Student: A phenylalanine sits on a strand of this target, a bacterial SgcJ/EcaC family oxidoreductase, offering its ring to a 63-residue minibinder.

The target sequence is MPAHRPEECDQLLFKTIDTGDLDAALELYEPDAVFVVAPGQVVTGHAAIREVLRGMLAAGGVGNIEGVTSVVSTDGSVAFTRTKGSATHAGPDGKPVTVEFHSVEVVRKQPDGTWRIAIDDPSGMGLA

The starting binder is MSYVVGPEIFRKASPEDKKEMIKQFRKAAELLLAVYENADEEDKEYIKSLLEKLKYAYFGGEQ

The two are predicted to dock like this:
Amino acid sequence: MPAHRPEECDQLLFKTIDTGDLDAALELYEPDAVFVVAPGQVVTGHAAIREVLRGMLAAGGVGNIEGVTSVVSTDGSVAFTRTKGSATHAGPDGKPVTVEFHSVEVVRKQPDGTWRIAIDDPSGMGLA
Amino acid sequence: MSYVVGPEIFRKASPEDKKEMIKQFRKAAELLLAVYENADEEDKEYIKSLLEKLKYAYFGGEQ
Repeated sequence: MPAHRPEECDQLLFKTIDTGDLDAALELYEPDAVFVVAPGQVVTGHAAIREVLRGMLAAGGVGNIEGVTSVVSTDGSVAFTRTKGSATHAGPDGKPVTVEFHSVEVVRKQPDGTWRIAIDDPSGMGLA
Repeated sequence: MSYVVGPEIFRKASPEDKKEMIKQFRKAAELLLAVYENADEEDKEYIKSLLEKLKYAYFGGEQ
């Protein structure tokens, strides 16, 4: 399902990952998208990103969005989105641990007017 | 992984791979600068942080 506004990229991404529809999730990324996996380390392309998303799903999913904001370039073709939310995963002792996150993405308007993610950094300014 | 970037990879990359990595970083930086102009102070901090992460990923020890 395509995104028609910048914020929909994040909303659809979270939904598609957590339902296990990774093909749909990947369609929200540009073919050469960049994904930050750690400070100073990125992967590019759908094959590498699929493996990252698969790992997120195996770890318990990406969780729930509490809010998404965006700022759009002057010509309307690029947006920077921030997604605030929370995820619950099993901790080291097997007990649930809930963490809050602030992810950021750069998304671009496509020739058909839909939006896709060009850069994804799930940690934003955080390191964990 | 189809393509991984990090500080040691750029330093050891062939001249052709370095050209591609520089091109990728330049494209990413251009997108970030395009939205930076309209960002409030909080968004600017997130954009700067992302740019620094990318700079380090692509050029680590070549700053």

How do they meet?

Tutor: That ring is target F80, and the binder's second and third helices lie against it and its neighbours. A short binder strand also pairs with target V42 and T44. Every structure and outcome here is a computed prediction, with nothing measured in a lab. Each design is compared with the parent sequence, meaning the best so far.

Student: Do the replacements M1E, E45K and Y46Q give the target a stronger partner?

Tutor: No, an equivalent one is predicted. Binder Y46, in the third helix, rests on target F80, R82, H102, V104, G124 and M125, hydrogen-bonding to H102. Glutamine keeps only F80 and R82, binder K45 lets go of target M125, and the new first residue only grazes the surface. The tyrosine's wider reach seems dispensable.

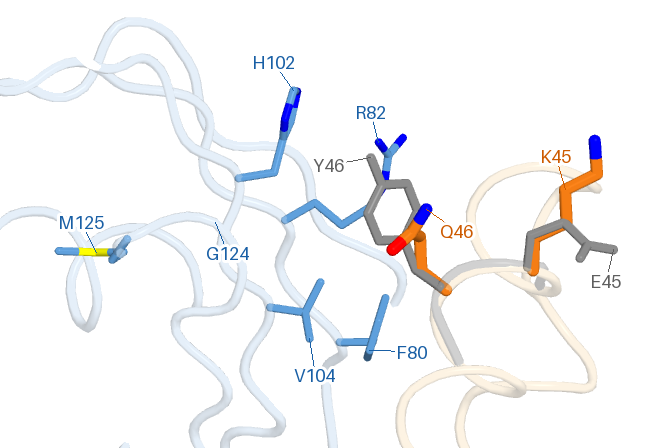
Y46Q and E45K near target F80, R82 and M125, with old side chains gray, new ones orange and target residues blue. Throughout, dashed lines are the polar contacts of just the one model drawn; the text follows the consensus of the predictions, so the two can differ.

Student: Does the design with L32M, I47K and L54Y gain or lose affinity?

Tutor: It loses a great deal of predicted affinity, and no reliable bound arrangement emerges. In the parent sequence, binder L32 and I47 both lean on target F80, while L54 skims target V34, V36, V42 and I119. A charge beside the ring or crowding at binder position 54 could be responsible.

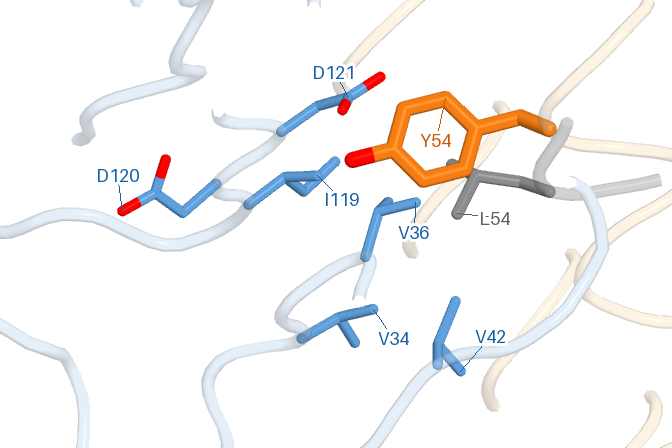
L54Y, overlaid on the parent's pose, near target V34, V36, V42 and I119.

Student: Should Y46I be avoided?

Tutor: Not necessarily; it is predicted to be neutral. Isoleucine holds target F80 and R82 and gives up the rest, including the H102 hydrogen bond. Made alone, this replacement shows that the position can do without an aromatic ring.

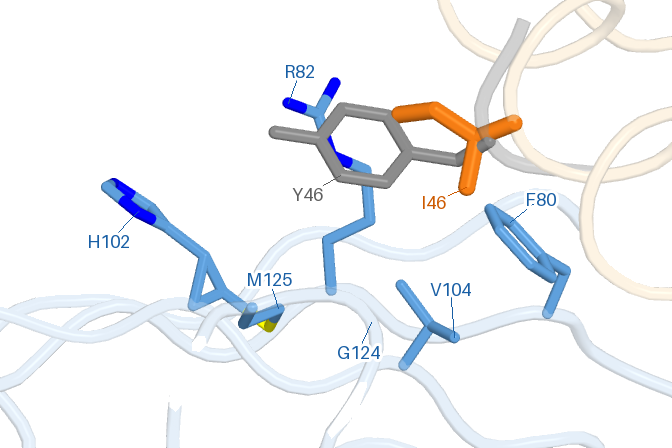
Y46I beside target F80, R82 and H102.

Student: Tighter or looser binding after Y56S?

Tutor: Neither, really, in the model. Binder Y56 lies against target G40, in a loop, and serine hardly reaches it. That lone contact with a glycine apparently contributes little.

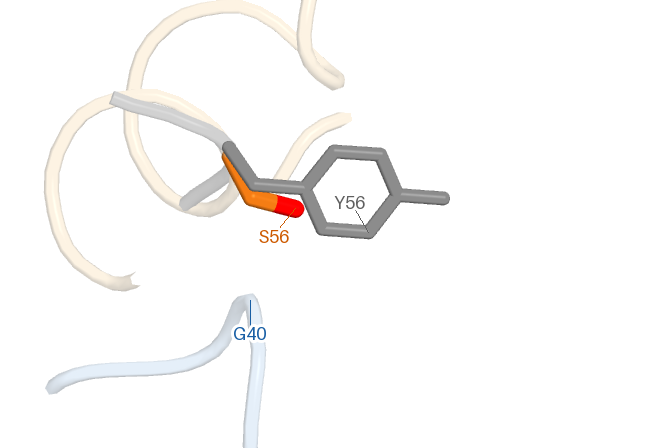
Y56S beside target G40.

Student: How does V5K with K27E and I47L stack up against the parent sequence?

Tutor: Roughly level in predicted binding. Binder K5 loses valine's packing on target V42 but keeps the backbone hydrogen bond, which needs no particular side chain. Binder E27 gives up a salt bridge to target D32 but also removes a positive charge near target R108, perhaps an even trade. Leucine at 47 still covers target F80.

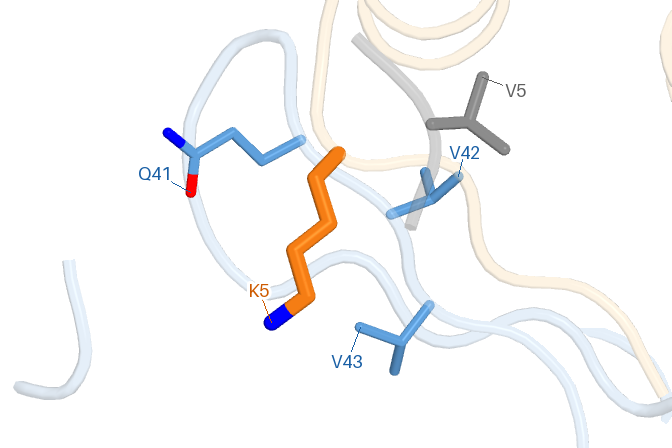
V5K alongside target Q41, V42 and V43.

Student: Could you check whether Y46L makes a stronger partner?

Tutor: It makes an equivalent one, by prediction. Leucine touches target F80, R82 and M125 and, like isoleucine, seems to cover enough without a hydrogen bond.

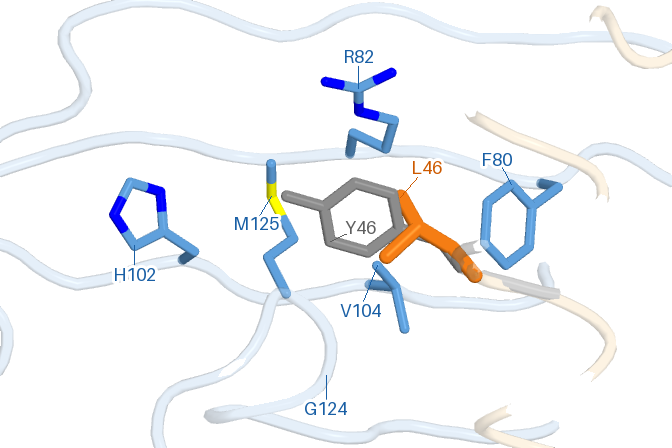
Y46L near target F80, R82 and M125.

Student: Tell me whether R26L, Y46K and S49A together gain or lose affinity.

Tutor: Neither; computed affinity is about unchanged. Binder K46 brings a like charge close to target R82, yet still packs against it and F80, presumably through its hydrocarbon stem. Binder position 26 has no lasting contact either way, and position 49 loses only a faint one.

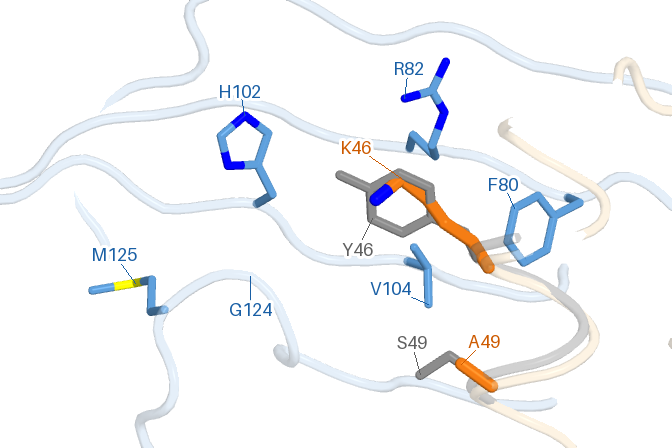
Y46K and S49A near target F80, R82, G124 and M125.

Student: Should I avoid combining S2L, S49Q and L50K?

Tutor: Yes, predicted binding drops sharply. Binder L50 sits on target I119 and D121. Lysine forms a salt bridge with D121 and reaches target V104, but leaves I119. Binder position 2 still hydrogen-bonds to target T44, and Q49 makes no stable contact. I suspect that burying a charge costs more than the bridge repays, though no replacement is isolated.

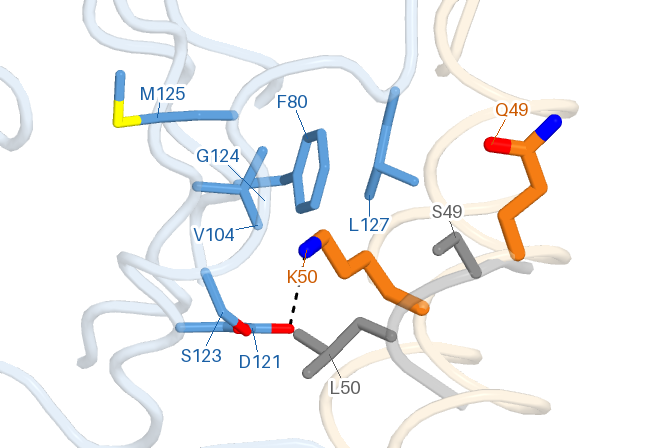
L50K and S49Q near target V104, D121 and M125.

Student: Is binding tighter or looser with S49Y, K53R and L54E?

Tutor: Much looser, the model says. Binder Y49 finds target L127. R53 keeps the salt bridge to target D121 but loses lysine's hydrogen bonds to target S123 and G124. Binder E54 leaves the hydrophobic patch that leucine skimmed, and L50 comes off target I119 and D121. A carboxylate plausibly suits that oily surface poorly.

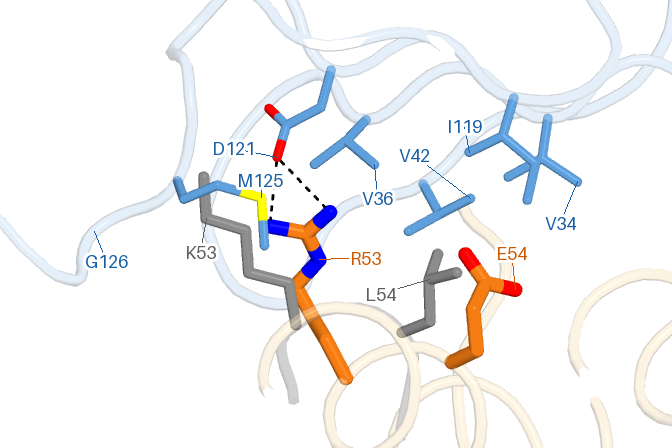
K53R and L54E near target V36, V42, I119 and D121.

Student: How does A57E compare with the parent sequence?

Tutor: About level in predicted binding. Binder A57, late in the third helix, rests on target G40, Q41 and V42. Glutamate keeps V42 and hydrogen-bonds to the G40 backbone, while binder L31 and L32 lose some packing. The gains and losses may cancel.

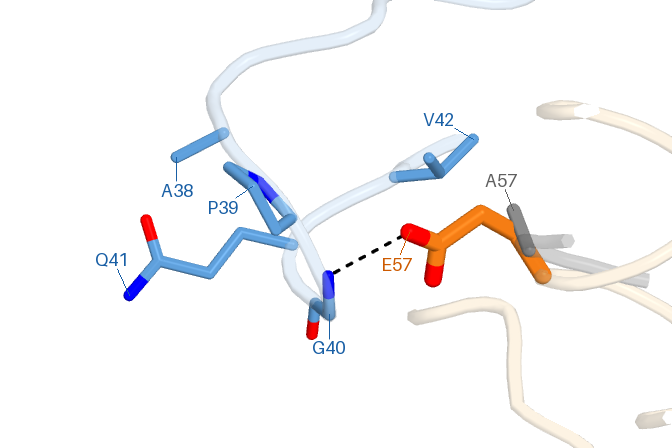
A57E against target G40, Q41 and V42.

Student: Would A57I give the target a stronger partner?

Tutor: Yes, a stronger one is predicted, and it becomes the parent sequence. Isoleucine meets the same target residues as alanine, probably covering them more fully without glutamate's charge. Elsewhere, binder V4 gains target Q41, Q24 gains target V34, and K27 adds a salt bridge to target E30.

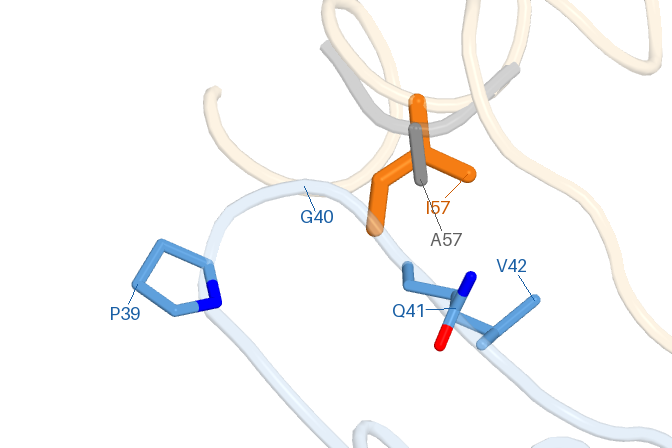
A57I against target G40, Q41 and V42.

Student: Does Y58F gain or lose affinity?

Tutor: It loses predicted affinity. Binder Y58 only brushes target V34 and V42 in this parent, and phenylalanine actually packs more closely on V42. The contacts don't explain why removing the hydroxyl hurts.

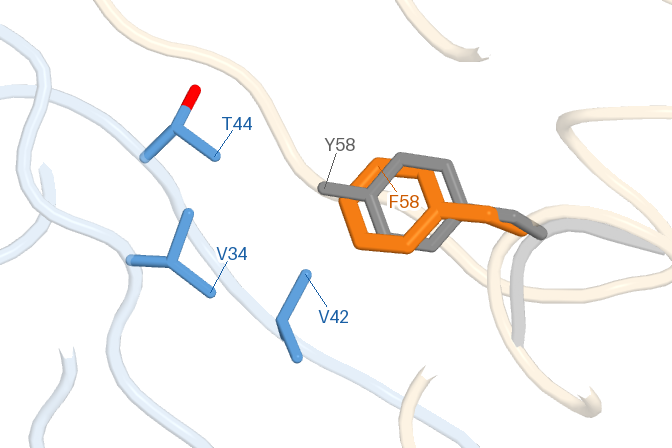
Y58F near target V34, V42 and T44.

Student: Are E37D, I47L and L54M a set to avoid?

Tutor: Not necessarily; the predicted effect is neutral. The shorter binder D37 loses a hydrogen bond to target T74, L47 stays on target F80, and M54 reaches target I119. A flexible, nonpolar chain appears to fit at position 54.

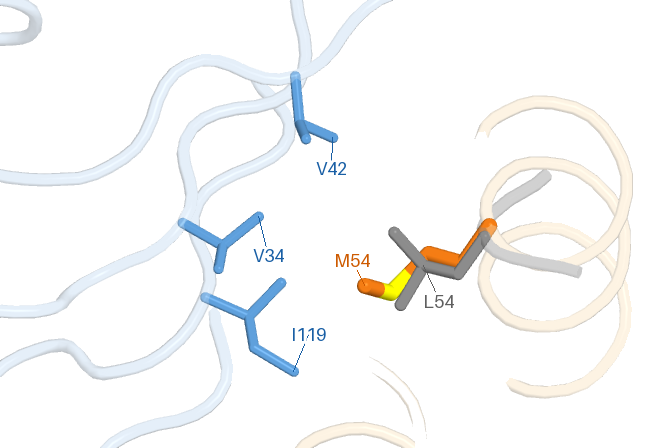
L54M near target V34, V42 and I119.

Student: Tighter or looser after V35L, D43F and K53H?

Tutor: Looser, as modelled. Binder V35 sits on target V78, A79 and F80, and leucine adds S73 and V106. Binder F43 trades a salt bridge with target R82 for packing on F80, V104 and M125. Binder H53 abandons target D121 for P39 and G40. Extra packing may not make up for those lost charge pairs, even though binder D40 now pairs with target R82.

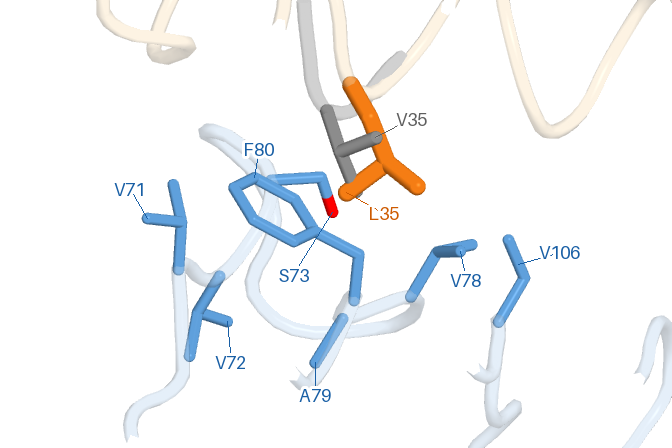
V35L near target S73, V78, F80 and V106.

Student: Where does the design with Y3F, V5I and A34S stand against the parent sequence?

Tutor: Behind it in predicted binding. Binder F3 loses tyrosine's packing and backbone hydrogen bonds with target T44. I5 still touches target V42 but loses its backbone bond too, while binder S34 only grazes the target. The disrupted strand pairing is the likeliest cause.

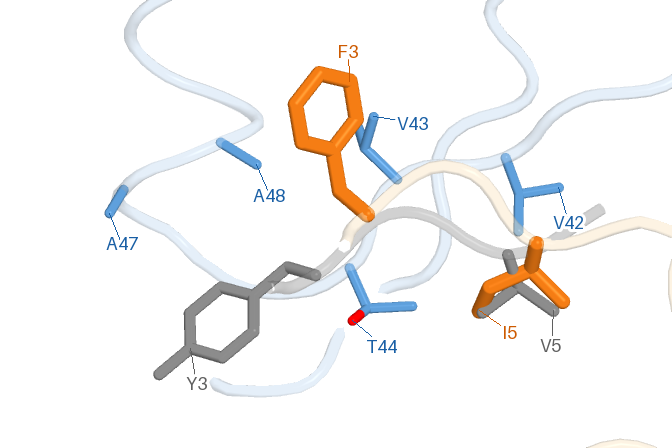
Y3F and V5I alongside target V42, V43 and T44.

Student: Can you check whether A34G, D43E and Y46F make a stronger partner?

Tutor: They make a weaker one in the prediction. Binder F46 keeps tyrosine's contacts with target F80, R82 and V104. Binder E43 touches target V71 and R82 but no longer forms the salt bridge. Glycine at 34 stays marginal to the interface and might loosen the second helix. Either that or the missing bridge could matter.

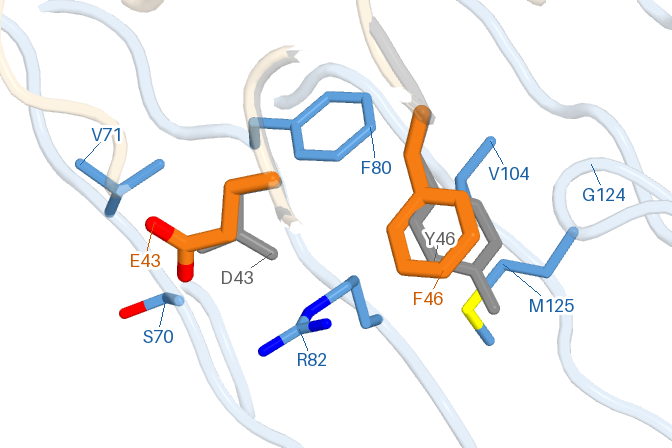
Y46F and D43E near target V71, F80, R82 and V104.

Student: Is affinity gained or lost with A28Y, V35F and L54W?

Tutor: Predicted affinity falls steeply, and the model cannot place the binder with any certainty. In the parent sequence, binder A28 nestles against target I119, V35 against target V78, A79 and F80, and L54 lies near target V42. These large rings probably don't all fit, but the blame can't be divided.

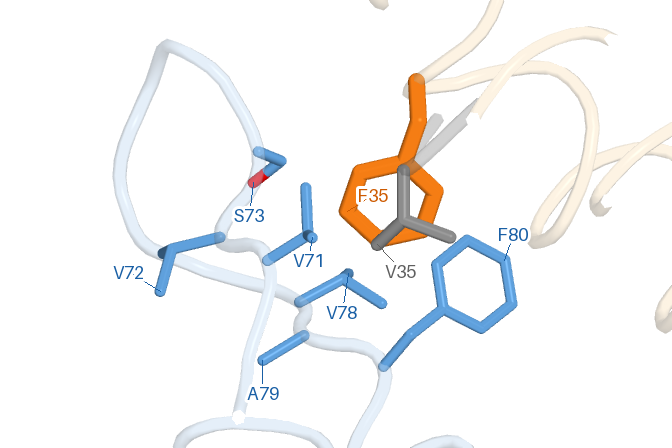
V35F, overlaid on the parent's pose, near target V78, A79 and F80.

Student: Should K27R with E30P and Y46I be avoided?

Tutor: No, it boosts predicted binding and becomes the parent sequence. Binder R27 keeps the salt bridges to target E30 and D32 and adds packing on D32. Binder P30 stays off the interface, and I46 holds target F80 and R82. Binder L32 shifts from target F80 to I119, while D43 settles against F80. Y46I alone was neutral in an earlier parent, so the gain may need the other replacements.

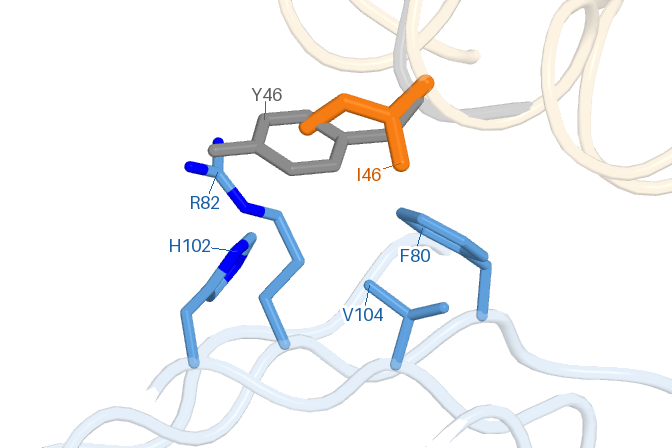
Y46I beside target F80, R82 and V104.

Student: Tighter or looser binding after G6S, N38A and E62L?

Tutor: Tighter by prediction, so these replacements are carried forward. Binder A38 exchanges asparagine's hydrogen bonds to target V72 and T74 for packing on S73. Binder position 6 still just skims target G40, and position 62 has no lasting contact. Alanine may steady the second helix, but the contacts alone don't account for the gain.

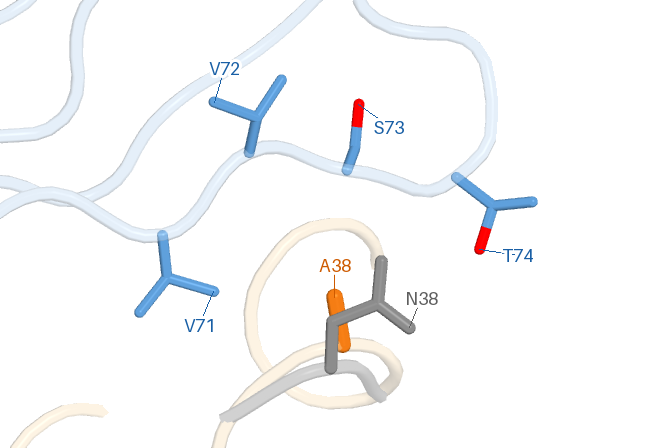
N38A beside target V72, S73 and T74.

Student: Which design is best overall?

Tutor: That last one, with G6S, K27R, E30P, N38A, Y46I, A57I and E62L. Its modelled interface is confident, and it is predicted to bind far better than the start.

Its sequence is MSYVVSPEIFRKASPEDKKEMIKQFRRAAPLLLAVYEAADEEDKEIIKSLLEKLKYIYFGGLQ

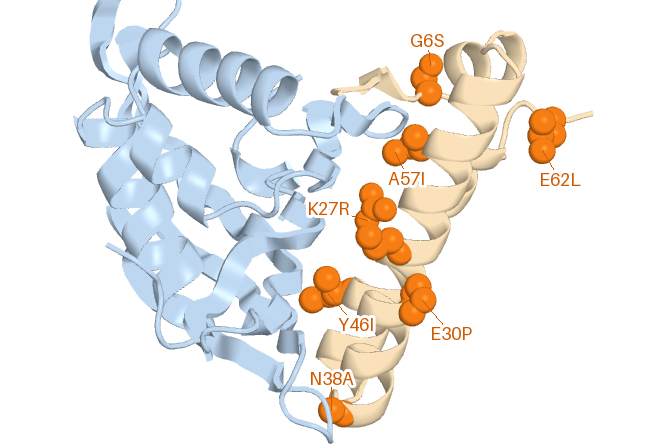
The final complex, with the target pale blue, the binder pale orange and side chains that differ from the start as orange spheres.

Student: So what does this target want from a binder?

Tutor: The predictions favor a modestly sized hydrophobic core: binder A28, L31, L32, V35, I47 and L50 over target V78, F80, V106, I119 and their neighbours. Around it, they favor binder R27 paired with target D32, D43 with target R82, and K53 with target D121, and binder Y3 and V5 holding the strand pairing with target T44 and V42.

Isoleucine at binder position 57 is the one improvement shown on its own, and position 58 prefers tyrosine to phenylalanine. Position 46 accepts varied side chains that cover target F80 and R82, and position 56 tolerates a small one.

The predictions argue against charges at binder positions 47, 50 and 54, large rings at 28, 35 and 54, and losing the strand pairing or the salt bridges at 43 and 53. Those warnings come from combined replacements, so each position remains a suspect rather than a proven cause.